The target was a post-transcriptional regulator from Cytobacillus.

Target sequence: MNISHTYDHLRIELQPVLQSKLEEFSLLEYGEVAEQDLWNFLVRKKWKNAVENKKISEIVQDIMAIKVGEYFNYATVESLKGAEFVFDDKDELRELLK

Starting minibinder: SELSEEAEEEIELLEEQIRKIRRELNKARELLAKVEEAAEDGEKKRKLIRSLSSKINSMKLILNYLKRKKEEAEEEQ

Folding the sequences together gives this model.
Amino acid sequence: MNISHTYDHLRIELQPVLQSKLEEFSLLEYGEVAEQDLWNFLVRKKWKNAVENKKISEIVQDIMAIKVGEYFNYATVESLKGAEFVFDDKDELRELLK
Amino acid sequence: SELSEEAEEEIELLEEQIRKIRRELNKARELLAKVEEAAEDGEKKRKLIRSLSSKINSMKLILNYLKRKKEEAEEEQ
Repeated sequence: MNISHTYDHLRIELQPVLQSKLEEFSLLEYGEVAEQDLWNFLVRKKWKNAVENKKISEIVQDIMAIKVGEYFNYATVESLKGAEFVFDDKDELRELLK
Repeated sequence: SELSEEAEEEIELLEEQIRKIRRELNKARELLAKVEEAAEDGEKKRKLIRSLSSKINSMKLILNYLKRKKEEAEEEQ
């Protein structure tokens, strides 16, 4: 969610390829995956051990190579691990419902 | 047959995942309802509604994917 990542500064520049991947999921009838969810998958799973000197062309290739099954297998596991709440939202929720 | 047994095992695993995700989806829907009913009317409440709605939508997409994988496995029997 608000966790800093090595490639965060490239996110705007990467939007064309991110949107292309999201459109691919939609065209395959897997629904409208949010850009934030795709980004979270990339920074938390695909680029967990990111290095600063990776070329932009290689980063683009990582995004282009994402398979539907790879994303949804990750999303399923994370959902079942109780990663359904962002830290800030969890604290705010507790205060709201008290 | 051997293929039928492998498909049956995959179907059972997918059914278990579907049950677990549906349970989490139901919990999230109940929580969203409580947040919507809270007396506070401000940005904190709106942020929580957006976050919960986003998670609920994500789980719906996951259910769709898992159901398609289960259907594919059933066609292999």

All structures and changes in binding described here were computed, and none was measured.

The first mutant, L48M/L52I/K55R/L61F, altered the binder's second helix. L48 had sat among the target's D89, E92, L93 and L96, L52 and K55 against its F85, and L61 against its G31, V33 and F72. The mutant was predicted to bind far worse, and the starting design remained the reference. No reliable complex emerged, so the loss could not be traced to any one mutation.

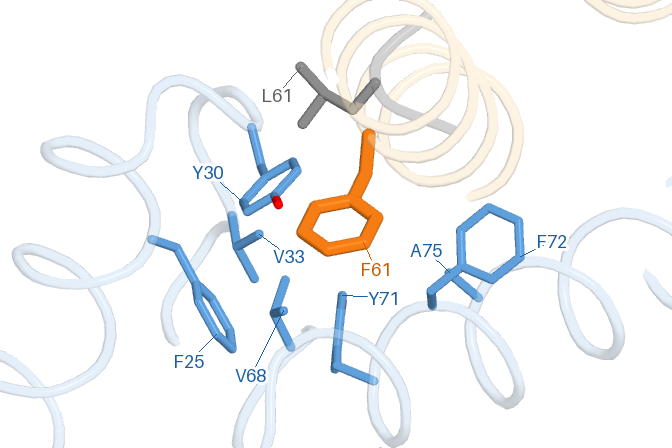
L61F near the target's Y30, V33 and F72, with the old side chain gray, the new one orange and target residues blue. Each close-up shows one of several predicted models, with close polar atoms joined by dashes; the description keeps to bonds found in a majority of the models.

E24I/K27Q in the first helix and S51K/S53K in the second were made together. Of the old residues, only S51 had consistently reached the target, through a hydrogen bond to D89. The predicted effect was positive, and this mutant became the reference. I24 lay against the target's E84 and F85, Q27 hydrogen-bonded to the F85 backbone, and K51 met F87 and formed a salt bridge with D89. K53 stayed clear, while the binder's A28, L48 and L52 gained contacts with the two phenylalanines. Covering this aromatic, acidic target loop with nonpolar surface and a complementary charge probably helped, though the individual contributions were not separated.

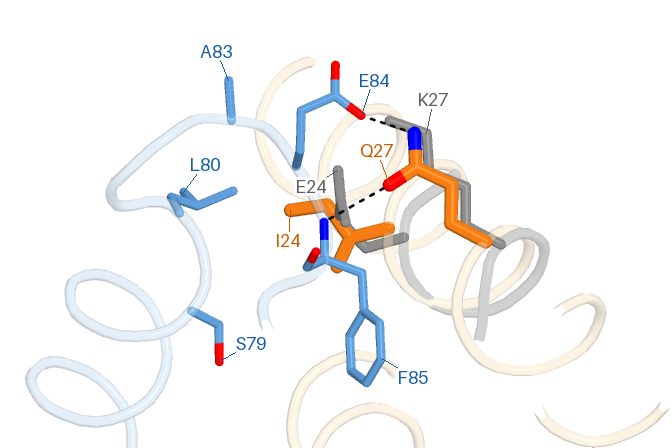
E24I and K27Q beside the target's A83, E84 and F85.

L48I/L61A changed a leucine touching the target's F87, D89, E92, L93 and L96, and another touching its G31 to V33 and F72. Predicted binding was about the same, and the reference stood. I48 kept all its partners but D89, and A61 still reached the target's G31 and F72, along with Y30. New polar contacts, including a salt bridge from the binder's K55 to the target's D37, may have offset the smaller side chain.

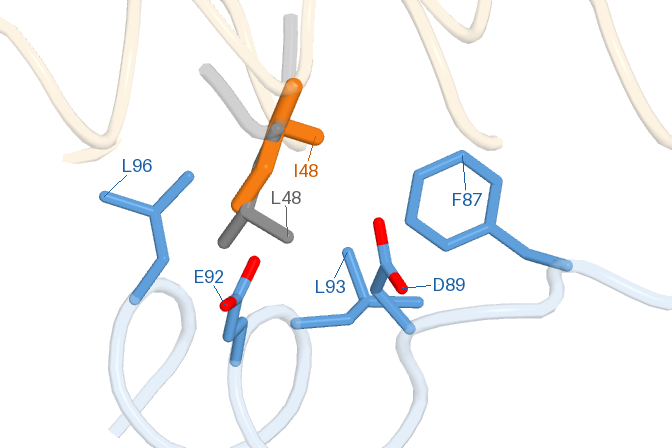
L48I among the target's F87, D89, E92, L93 and L96.

L48I was then paired with M59N, which replaced a second-helix methionine resting on the target's F85. This mutant was predicted to bind better and took over as the reference. I48 again held the hydrophobic patch, and N59 hydrogen-bonded to the target's S79. That bond was a plausible source of the gain, but neither mutation was tested alone.

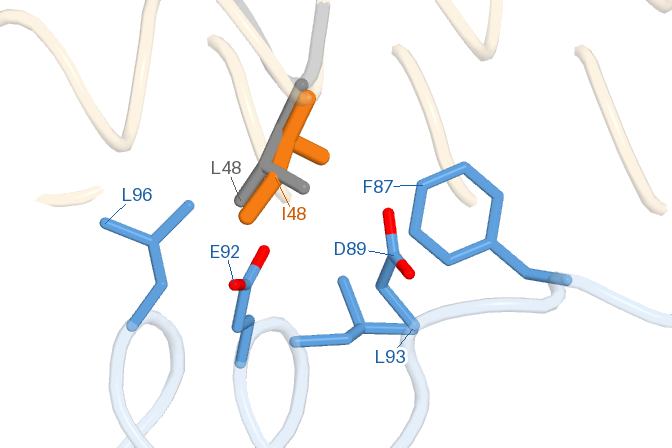
L48I with the target's F87, L93 and L96 nearby.

In I24L/K55Y, both old residues had touched the target's F85, with I24 also meeting E84, and K55 meeting F87 and pairing with D88. The predicted effect was strongly negative. L24 only grazed the target, Y55 moved to its V86, and the binder's Q27 and A28 lost their hold on F85. The fit around that phenylalanine seemed to depend on side-chain shape as well as hydrophobicity.

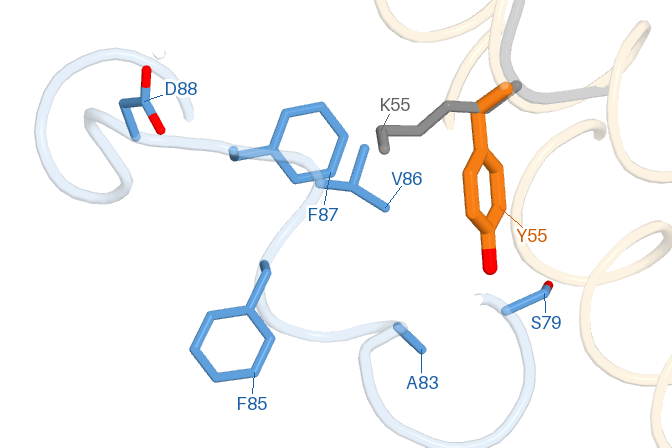
K55Y beside the target's F85, V86, F87 and D88.

K34M/L61F replaced a first-helix lysine that brushed the target's L97 and the leucine over its G31 to V33 and F72. Binding was predicted to be much worse. M34 settled against L97, and F61 kept its neighbors except V33. These contacts hardly explained the drop, although both mutants with F61 had now fared badly, suggesting limited room for a ring.

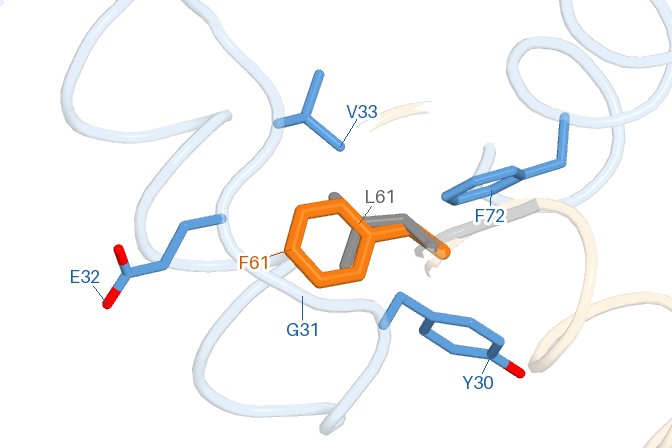
L61F against the target's G31, E32, V33 and F72.

A38V/R68K involved a loop alanine touching the target's L96 and a second-helix arginine that lay along its Y30, hydrogen-bonding to that residue and to the L28 and E29 backbone. The predicted effect was neutral, so the reference was kept. V38 still met L96, and K68 retained the Y30 contact and the bond to E29, apparently enough to stand in for arginine.

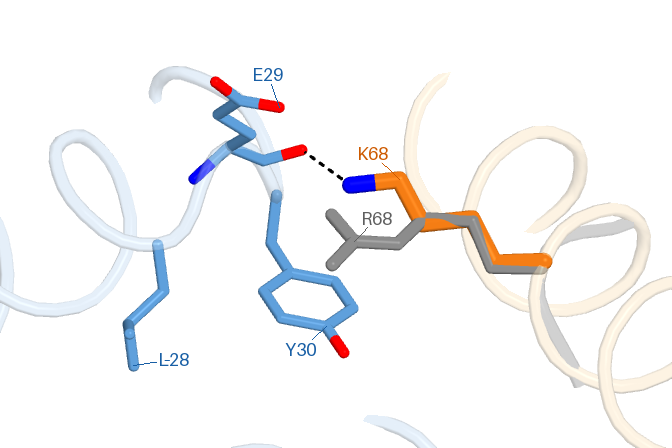
R68K next to the target's L28, E29 and Y30.

I62Y/R68T changed the same arginine and an isoleucine seated on the target's F72, A75 and T76. This mutant was predicted to bind far worse, and it could not be placed on the target with confidence. Tyrosine may have been too large for that seat, or threonine too short to reach the target's backbone.

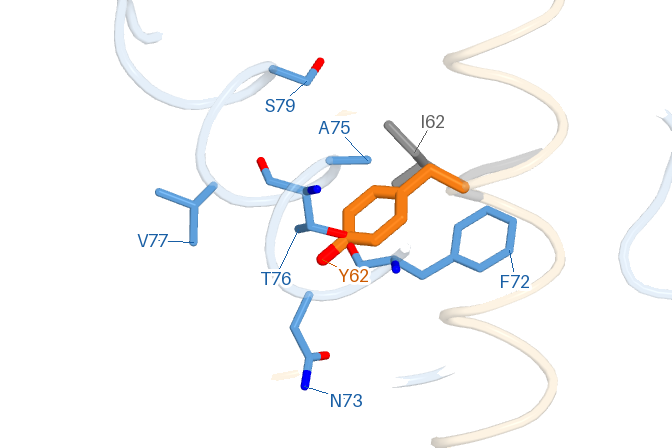
I62Y near the target's F72, A75 and T76, with the mutant laid onto the reference pose.

N57R/S58G/Y65R/R68L also changed R68. N57 had skimmed the target's E32, S58 had hydrogen-bonded to its D37, and Y65 had nestled among its Y30, V68, G69 and F72 while bonding to N73. A large negative effect was predicted. R57 gained a salt bridge with E32, but G58 and L68 had no lasting partners, and R65 kept only F72. The new charge pair probably could not repay the lost aromatic packing and hydrogen bonds, and glycine may also have weakened the helix.

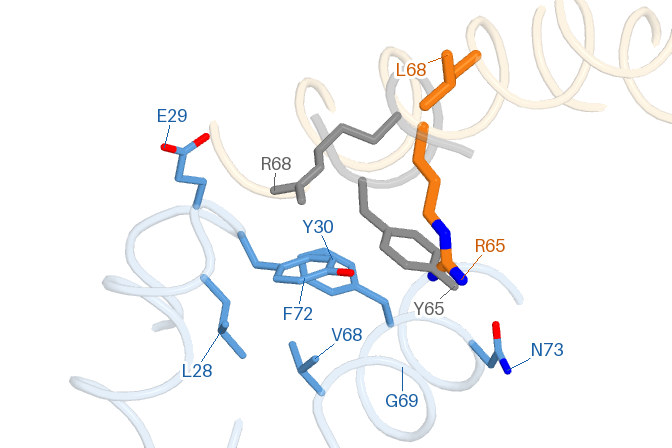
Y65R and R68L facing the target's E29, Y30, F72 and N73.

A38V/L66N combined the loop mutation by the target's L96 with replacement of a second-helix leucine touching its T76. Predicted binding hardly moved, and the reference stayed. V38 remained on L96 and N66 hydrogen-bonded to T76, though a few nonpolar contacts elsewhere lapsed. Threonine has both a methyl and a hydroxyl, which may be why either partner served.

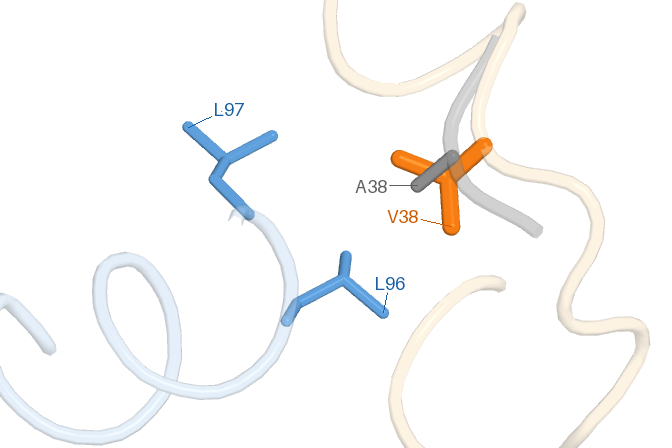
A38V beside the target's L96 and L97.

A38V/L61A revisited the alanine on the target's L96 and the leucine over its G31 to V33 and F72. The mutant was predicted to bind about as well as the reference and was not kept. A61 touched the target's Y30 and F72, and the binder's K55 and N57 bonded to the target's D37 and E32, as in the earlier A61 mutant. Shrinking this side chain again seemed to allow compensating polar contacts.

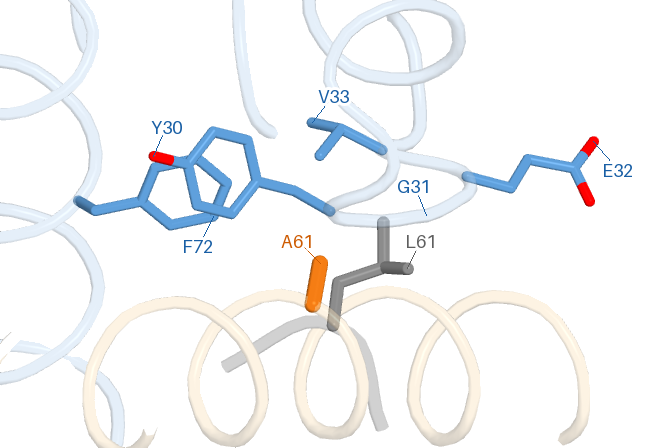
L61A near the target's Y30, G31, V33 and F72.

K45N/K55Q/N64H/Y65T spanned the second helix. K45 had touched the target's L96, K55 its F85, F87 and D88, N64 marginally its E29 and Y30, and Y65 the site around its F72. The predicted effect was severely negative, and no dependable binding mode was found. Losing both the K55 charge and the Y65 ring was a likely cause, though the mutations could not be disentangled.

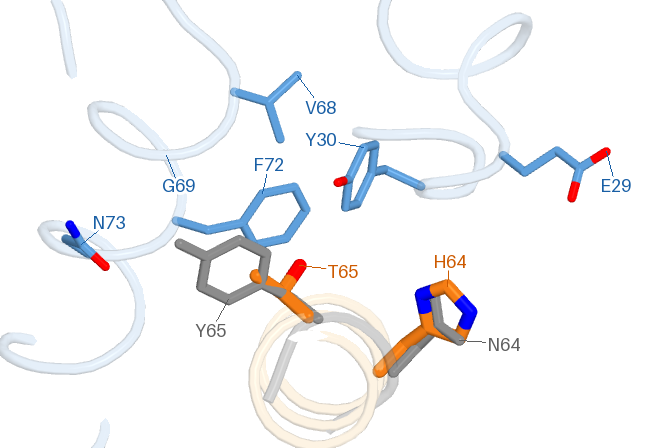
Y65T and N64H near the target's E29, Y30, F72 and N73, with the mutant superposed on the reference pose.

In L31M/K51R/N59T/R68K, the old residues had engaged, in order, the target's F85 and L93, its F87 and D89, its S79, and its L28 to Y30. The mutant was predicted to bind worse. M31 kept its partners, R51 added a salt bridge to the target's D88, and K68 behaved as before. T59, however, no longer reached S79, and the binder's S58 lost the target's D37. Those missing hydrogen bonds may have accounted for the decline.

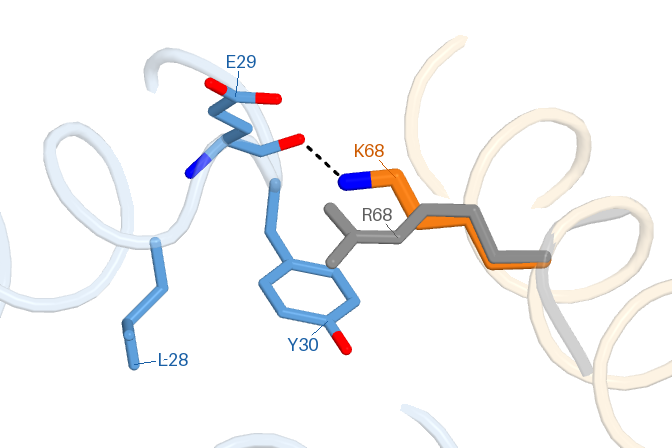
R68K alongside the target's L28, E29 and Y30.

K45M/K55H replaced the lysines that met the target's L96 and its F85, F87 and D88. The predicted effect was negative. The binder adopted a different pose, with M45 off the target and H55 against its S20, E23 and L27. This suggested that one or both lysines helped set the binder's position.

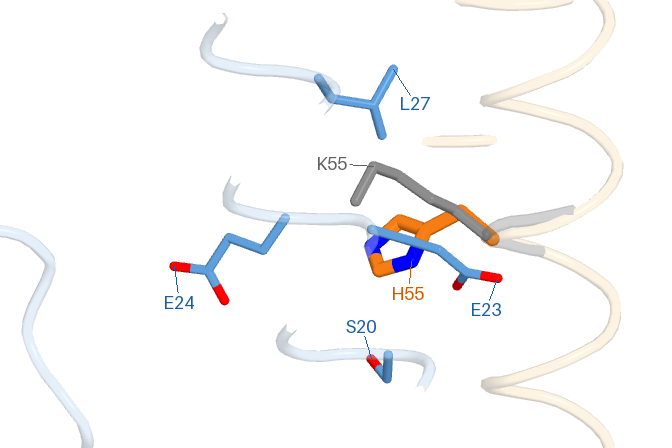
K55H by the target's S20, E23 and L27, with the old binder laid onto the new pose.

I21D/E40R/I62M/Y65F altered first-helix I21 on the target's L80, loop residue E40 on its L96, and I62 and Y65 around its F72. Far worse binding was predicted, with no trustworthy complex to inspect. Aspartate would have put a charge against L80, and phenylalanine lacked the hydroxyl for the target's N73, but either explanation was conjecture.

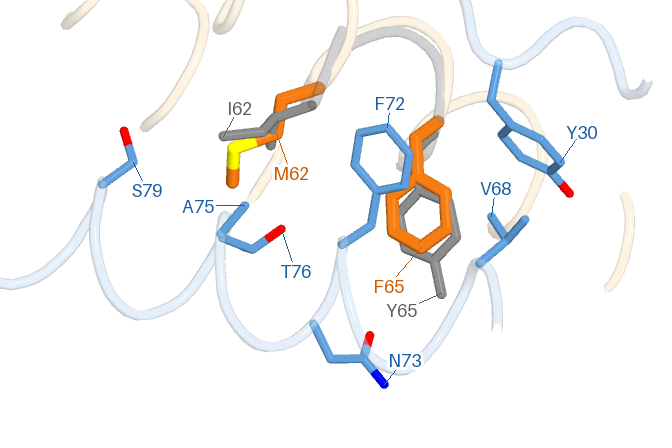
Y65F and I62M near the target's F72, N73 and T76, with the mutant overlaid on the reference pose.

L31Y/K47Y replaced the leucine against the target's F85 and L93 and a second-helix lysine with no regular partner. No appreciable effect was predicted, and the reference held. Y31 shifted to the target's L93 and L97, and Y47 hydrogen-bonded to its D89. Contacts with the target's F85 and L96 were lost along the way, so gains and losses probably canceled.

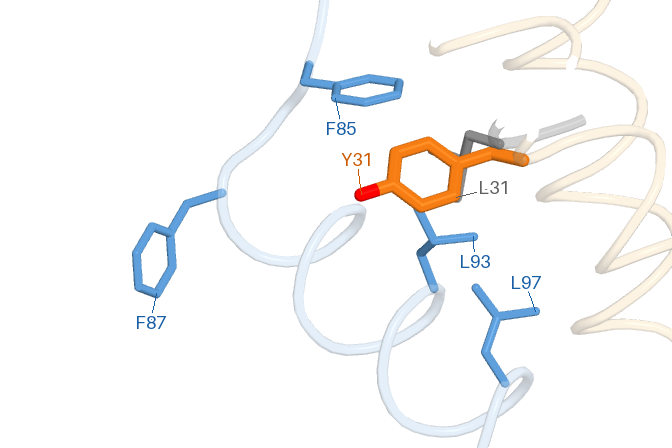
L31Y among the target's F85, F87, L93 and L97.

A38V/S58L/L61N/R68K changed residues that had contacted, in order, the target's L96, its D37, its G31 to V33 and F72, and its L28 to Y30. This mutant was predicted to bind worse. L58 gave up the hydrogen bond to D37 for glancing contacts, while N61 bonded to the target's E32 backbone but left V33. Since A38V/R68K had been neutral, suspicion fell on S58L, L61N or both.

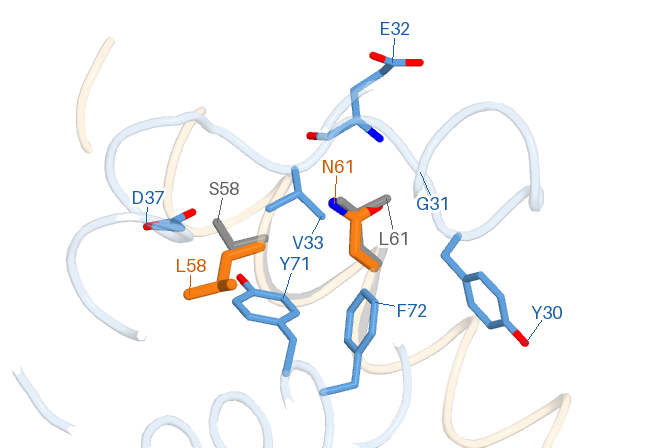
L61N and S58L near the target's G31, E32, D37 and F72.

The best design overall carried E24I/K27Q/L48I/S51K/S53K/M59N. It was predicted to bind far better than the starting design, with a confidently modelled interface.

Final sequence: SELSEEAEEEIELLEEQIRKIRRILNQARELLAKVEEAAEDGEKKRKIIRKLKSKINSNKLILNYLKRKKEEAEEEQ

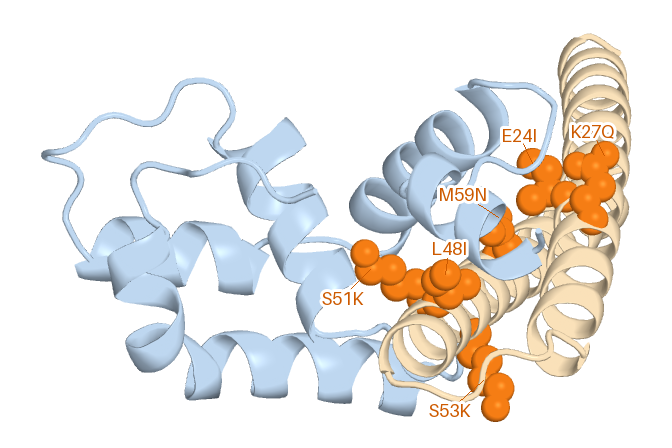
The final complex, with the target pale blue, the binder pale orange and side chains that differ from the start shown as orange spheres.

The predictions favored a binder that covered two regions of this target. Around the target's F85, F87, L93 and L96, they favored nonpolar side chains at binder positions 24, 31, 48 and 52, with Q27 bonding to the backbone and K51 and K55 pairing with the target's D89 and D88. Around the target's Y30 and F72, they favored I62, Y65, leucine or alanine at 61, and arginine or lysine at 68. Between these regions, the binder's S58 and N59 supplied hydrogen bonds to the target's D37 and S79, and I21 covered its L80. Binder positions 38 and 66 tolerated the substitutions tried. The predictions argued against phenylalanine at 61 and against replacing K55, S58, I62 or Y65, although each of those warnings came from mutants carrying other mutations too.